Side-chain edits to a minibinder against a bacterial DUF35 domain-containing protein

The site on this bacterial DUF35 domain-containing protein poses a mixed chemical problem. An exposed strand offers backbone hydrogen bonds, while aromatic and aliphatic side chains lie beside small polar groups and several arginines. A binder must cover the nonpolar surface without stranding those polar groups. All structures and outcomes here are model predictions, untested by experiment.

Target sequence: MSYFRAIDPFPLESADQNKLHEFYEYLAADRLVTSCCRHCRRLSWPPRGFCPECVSDEFEWVDLPHEGTVHGFSVQDTGVPAGFQAPLCFAIVKVGGLRIFGPILGADPATLRVGSTVQFSPIRVADDSKGSARHLLAFRPGASAT

Starting binder sequence: GEYDFLKIIADYLSEKYGVRFYIKDPNDQLIFIGFVALFLGIPVEELINFMKKNNILEKVKNLLKEILKSKDPAYDYEFIKELSEILDEYQ

Computed backbone of the complex, before any changes:
Amino acid sequence: MSYFRAIDPFPLESADQNKLHEFYEYLAADRLVTSCCRHCRRLSWPPRGFCPECVSDEFEWVDLPHEGTVHGFSVQDTGVPAGFQAPLCFAIVKVGGLRIFGPILGADPATLRVGSTVQFSPIRVADDSKGSARHLLAFRPGASAT
Amino acid sequence: GEYDFLKIIADYLSEKYGVRFYIKDPNDQLIFIGFVALFLGIPVEELINFMKKNNILEKVKNLLKEILKSKDPAYDYEFIKELSEILDEYQ
């Protein structure tokens, strides 16, 4: 539970428990989306079922750019969870003016820096308890500028 | 400085859990520390006791509440609200 929250802003739950479950369907389709208020047109991260400004519950899904820039990051040198390999990089990635937390997979910590370019690259993880495929939000280094 | 308490927490995590942080914005740093602590599975009580021992628990609580009041749509309000509620259970 806590592990998924740290990596996954919306823990995988069944569709009947979370109106925003469609976010994971979009991840599986290689789309990075968020909620946009139909009334005031504000974007929110994470996606929300209501607008915090005008309290409208009418929203639409909108695509975000797949490219982002590293706003800040950490390197975990040891003790990473099962399914990940050390060193593991996490970042706040600036995407379309939003701050998105997620892992940067395949990154070399020695070359990663604030301002580095990364690309949205969702990963498939172990199936849920019902045997359905799951995907998590993740990034990979952009085209190498080594 | 005003946000030196964040460095105290970050240094603790670095020494004990082997994580290195590269974040300058104090709001982002606090939020990021919260994510990393959950990722590492650090017991909530361990962090609370550390913050109490160093007299920084109230500073952390106050910063979380400031972030919530900002209503900046770029922040993960559900996560920040959950952190704030957890910490409010401790004095």

In the starting model, the binder's first strand paired with target F73 and V75. Its second helix lay across target F90, I92 and F101, and a later loop approached target R99. Each design was made from, and compared with, the best design so far. Edits always refer to the binder.

(1) Under F35A, predicted affinity held steady. Alanine at this second-helix position still touched target F101, and binder I31 joined it there, suggesting that the ring was dispensable. The edit was not kept.

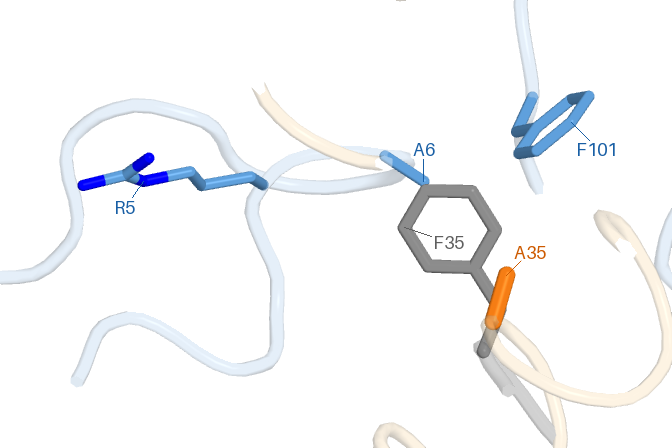
F35A near target R5, A6 and F101, with the old side chain gray, the new one orange and target residues blue. Dashes in these pictures mark polar contacts in a single prediction; the text follows the consensus of the predictions, so the two can differ.

(2) From what the model said, Y17K+D28E likely diminished binding, and the pair was dropped. At position 17, in the first helix, a backbone hydrogen bond moved from target Q76 to T78. In the second helix, E28 preserved the aspartate's hydrogen bond to target H71 and salt bridge to R99. These contacts did not explain the loss.

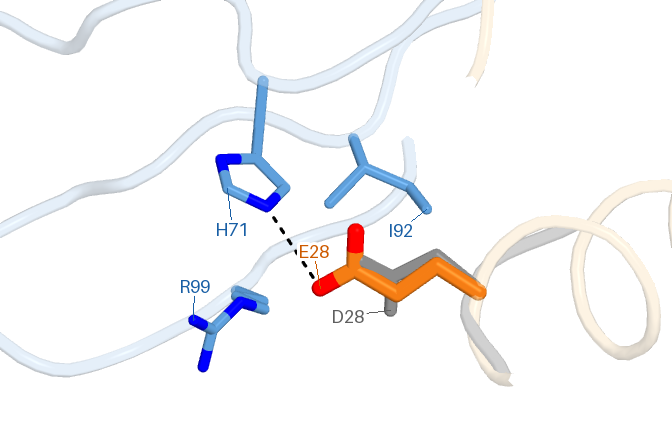
D28E with target H71, I92 and R99.

(3) When F35L+K71G was introduced, modelled binding was essentially unchanged. Leucine, like alanine, maintained contact with target F101, and loop residue K71 had only grazed target R42 and E53. Neither edit was retained.

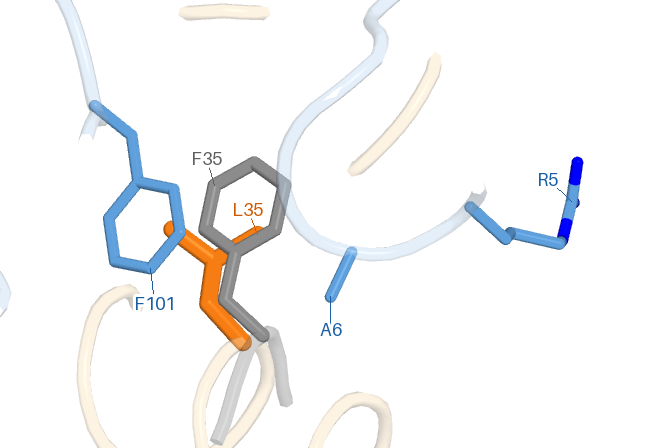
F35L with target R5, A6 and F101.

(4) The F32Q+F35Y variant's affinity was estimated to be higher, making it the best design so far. In the second helix, F32 had filled a largely nonpolar patch around target F73, F90 and I92. Glutamine preserved much of that packing and added hydrogen bonds to target S74 and the backbone of F90. Y35 reached target R5 as well as F101. Satisfying polar groups within a hydrophobic patch plausibly helped, although neither edit was isolated.

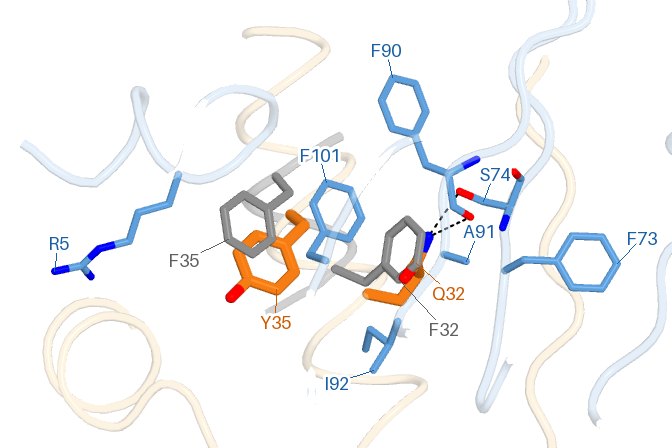
F32Q+F35Y with target R5, F73, S74, F90, I92 and F101.

(5) Under I31L+A74V, computed affinity stayed level, and the pair was set aside. L31, in the second helix, drew back from target I92, and loop residue V74 lost alanine's backbone hydrogen bond to target R99. A new salt bridge from binder E78 to target R48 may have compensated.

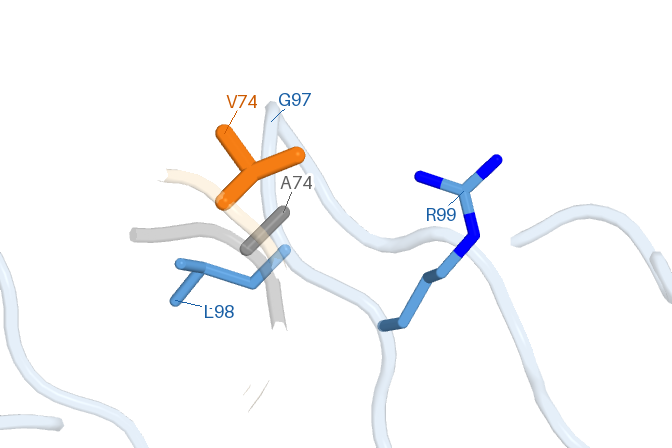
A74V with target G97, L98 and R99.

(6) According to the model, R20D+V36I likely had no effect on binding. Strand residue 20 exchanged a salt bridge with target D77 for a nearby like charge, but kept its backbone bond to target V75. I36, in the second helix, packed against target S74 and F90, perhaps offsetting the repulsion. Neither edit was kept.

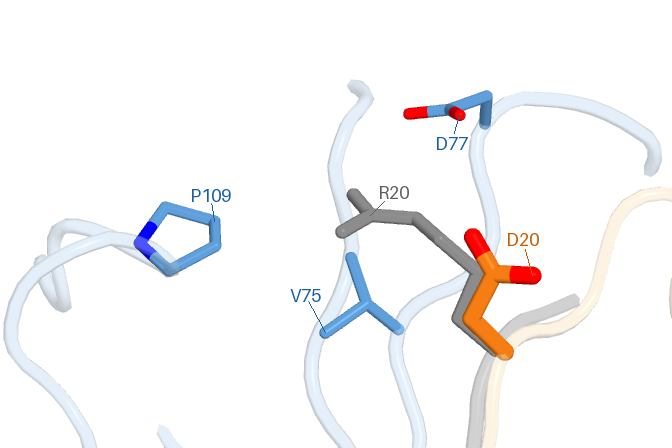
R20D with target V75, D77 and P109.

(7) Introducing A74W+E78Y left predicted binding about the same, and the pair was not adopted. Tryptophan lay against target G97 and L98 but gave up the backbone bond to R99, while Y78, in the fifth helix, had less contact with target R48 than glutamate. Added bulk brought no apparent net benefit.

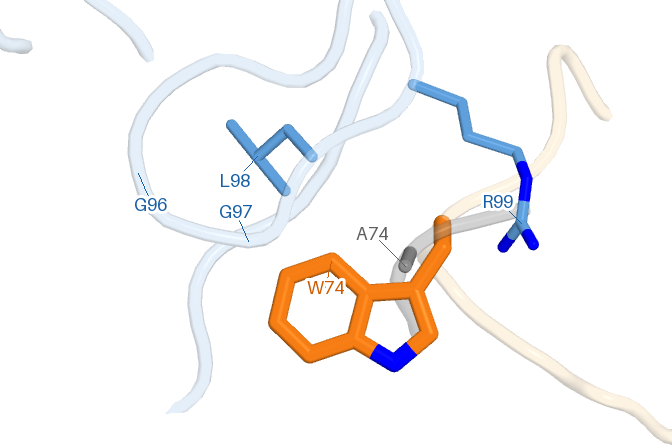
A74W with target G96, G97, L98 and R99.

(8) Affinity was estimated to be higher for G18K+L38A, which became the best design so far. Loop residue K18 kept glycine's backbone bond to target D77. In the second helix, residue 38 shifted from target S2 to Y3, and binder F39 and L40 gained contacts with target F4 and Q76, respectively. A positive charge near D77 or a closer fit of the helix could have been responsible.

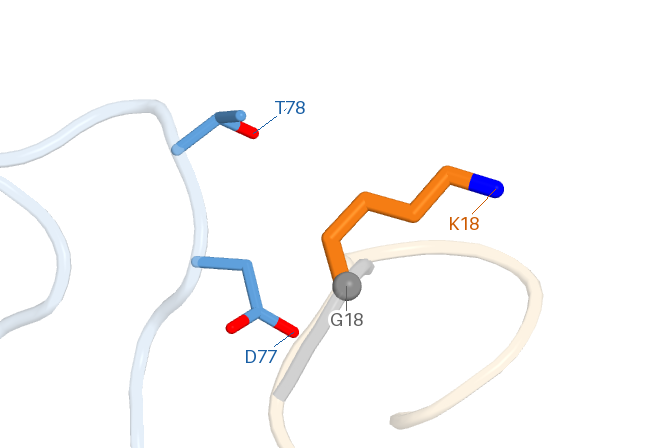
G18K with target D77 and T78.

(9) Under A38W, predicted affinity held steady. Tryptophan left target Y3 to spread over S2, R5 and A6, and hydrogen-bonded to the S2 backbone. The target's N-terminal segment thus seemed to accommodate a large residue without rewarding it, and alanine was retained.

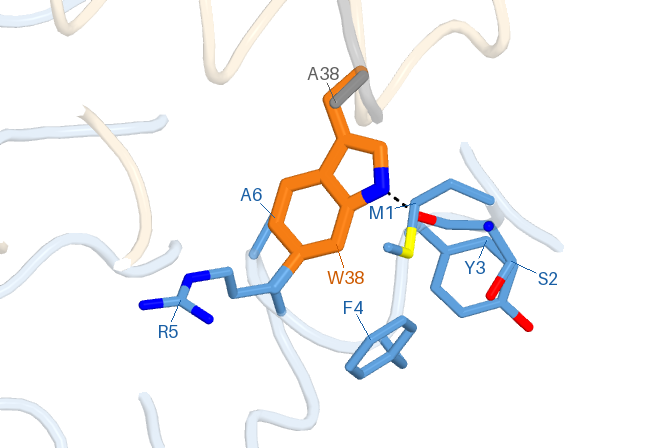
A38W with target residues M1 through A6.

(10) The model indicated that A38V+F79I likely diminished binding. V38 lost target Y3 and only brushed S2, while I79, in the fifth helix, lost phenylalanine's marginal contact with Y3. Size alone was an unlikely cause at position 38, since tryptophan had been tolerated, but valine's β-branching suits helices poorly. Both edits were discarded.

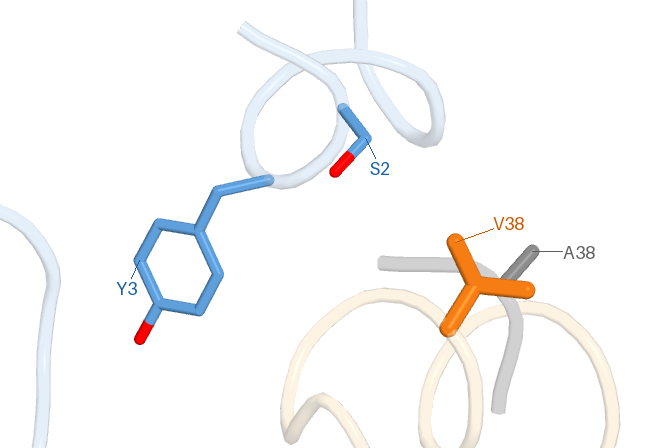
A38V with target S2 and Y3.

(11) When A74L+F79H was introduced, predicted binding was greatly weakened, and the pair was rejected. L74 packed against target G97, L98 and R99 without alanine's backbone bond, and H79 met target R5 rather than Y3. Valine and tryptophan had lost the same bond without a net penalty, so suspicion fell on replacing F79, which may have supported the binder's own fold.

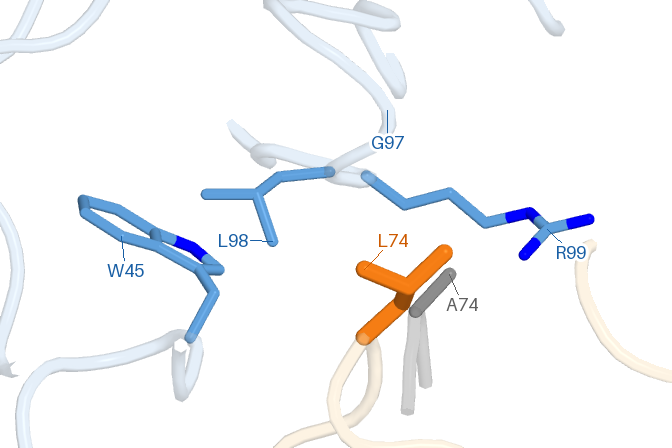
A74L with target W45, G97, L98 and R99.

(12) The A74S variant's affinity was estimated to be higher, and it became the best design so far. Serine preserved the backbone bond to target R99, added a further hydrogen bond to that residue and touched L98. Binder D72 also formed a salt bridge with R99. A small hydroxyl apparently supplied a polar partner without disturbing backbone pairing.

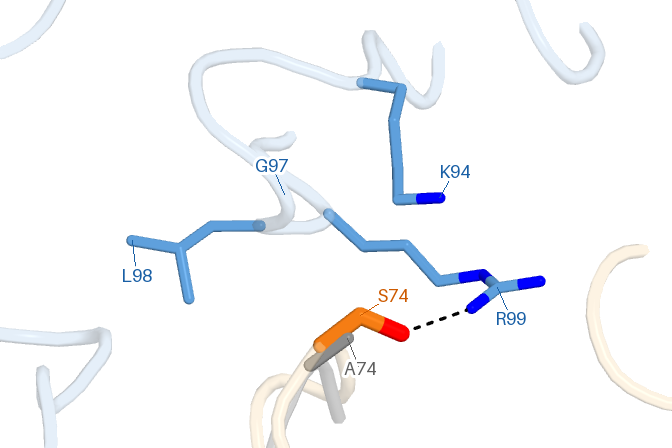
A74S with target K94, G97, L98 and R99.

(13) Under K81R, computed affinity barely moved. The lysine, in the fifth helix, had made no stable target contact, and arginine brought a positive charge close to target R48. Any repulsion seemed inconsequential, and the edit was not kept.

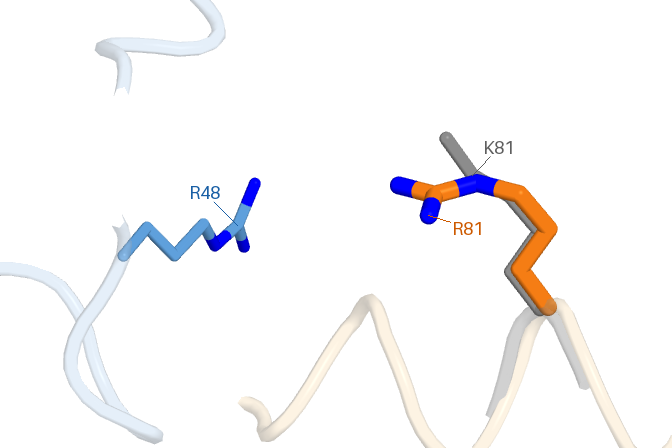
K81R with target R48.

(14) From what the model said, Q32F+S74A likely diminished binding. Phenylalanine restored broad nonpolar packing but forfeited the hydrogen bonds to target S74 and F90, while alanine kept only the backbone bond to target R99. Reversing the serine edit could alone have explained the decline, so glutamine's contribution remained uncertain. Both reversions were dropped.

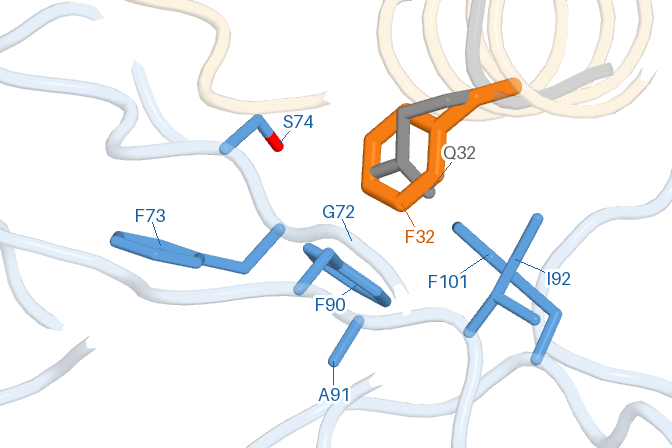
Q32F with target F73, S74, F90, A91, I92 and F101.

(15) Introducing E78D left modelled binding essentially unchanged. The shorter acid traded packing against target P46 for a salt bridge with R48. Such bridges often yield little when exposed to water, and glutamate was retained.

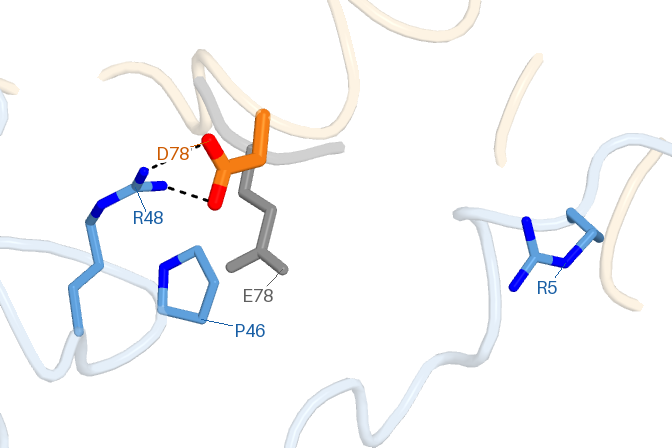
E78D with target R5, P46 and R48.

(16) The affinity of I31Y+E78D was estimated to be lower, and the pair was discarded. D78 again bridged to target R48. Y31 extended beyond target I92 to R99, which lost its salt bridge with binder D25. Because E78D alone had been neutral, tyrosine was the likely cause, perhaps by crowding this part of the interface.

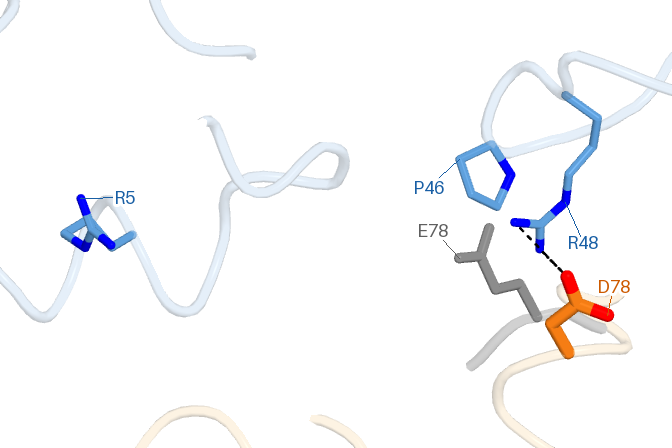
E78D with target R5, P46 and R48.

(17) Under V19G+E82A, predicted affinity fell sharply, and neither edit was kept. Strand residue 19 lost most of its packing against target Q76, whereas position 82, in the fifth helix, had no lasting target contact before or after. Glycine favors strands far less than valine and probably loosened the pairing, although E82A could not be excluded as a cause.

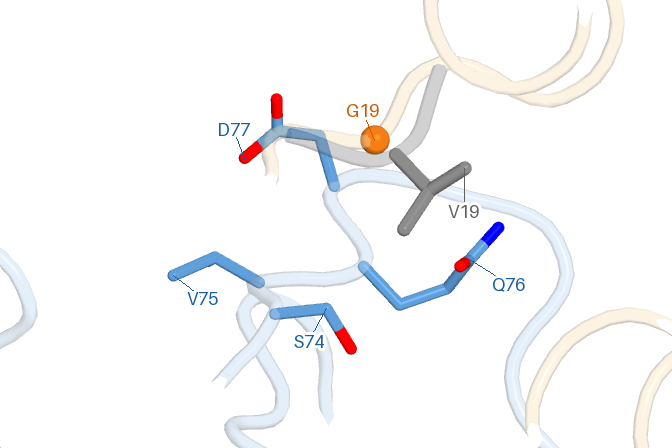
V19G with target S74, V75, Q76 and D77.

(18) By the model's account, D72E+E78D likely had no effect on binding. Loop residue 72 lost its salt bridge to target R99, while D78 again gained one to R48. Neither bridge appeared decisive, and the pair was not adopted.

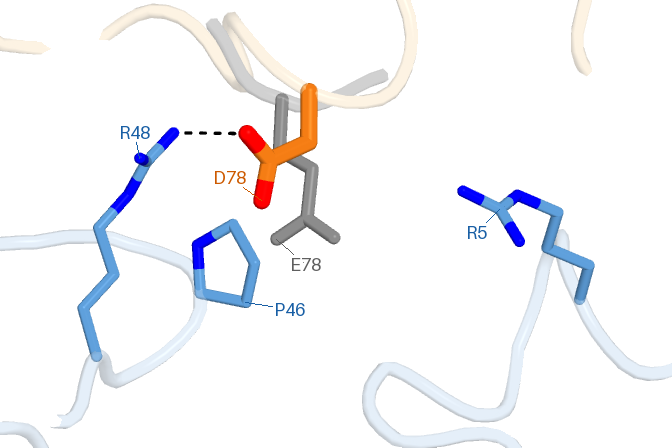
E78D with target R5, P46 and R48.

(19) When I23V+F39Y was introduced, predicted binding improved, and both edits were kept. V23, just beyond the strand, retained target G72 but released F73. In the second helix, Y39 stayed on target F90 and exchanged P81 and L88 for I7. The ring may have found a better seat, but the contacts neither clearly explained the gain nor separated the edits.

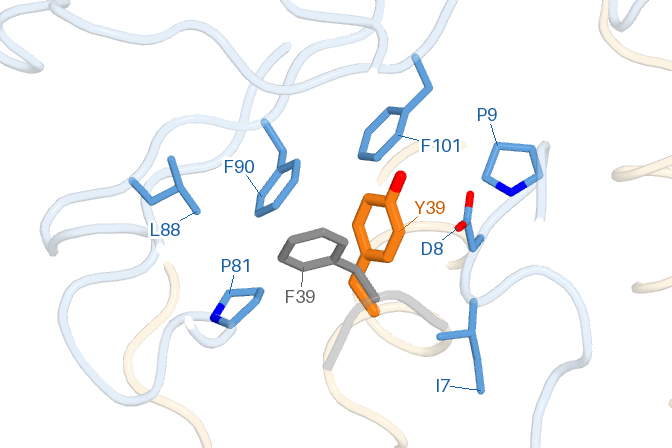
F39Y with target I7, P81, L88, F90 and F101.

This last design was the best overall, carrying G18K, I23V, F32Q, F35Y, L38A, F39Y and A74S. Its predicted binding was far better than that of the starting binder, and its interface was modelled with confidence.

Final binder sequence: GEYDFLKIIADYLSEKYKVRFYVKDPNDQLIQIGYVAAYLGIPVEELINFMKKNNILEKVKNLLKEILKSKDPSYDYEFIKELSEILDEYQ

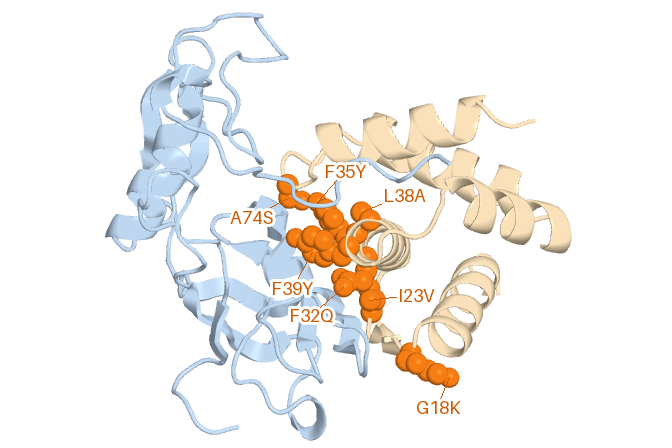
The final complex, with the target pale blue, the binder pale orange and side chains that differ from the start as orange spheres.

Against this target, the predictions favor a binder whose residues 18 to 22 pair with the backbone of target F73, V75 and D77, with a strand-forming residue such as valine at 19. Over target F90, I92 and F101, they favor a helix with a compact aliphatic residue at 31, an aromatic at 39 and probably a hydrogen-bonding glutamine at 32. Binder positions 35 and 38 accepted both small and large side chains. The clearest single preference was for serine at binder position 74, bonding to target R99, whereas an added salt bridge to target R48 brought no predicted gain. Tyrosine at 31 is best avoided, as, more tentatively because they occurred only in paired edits, are glycine at 19 and replacement of binder F79.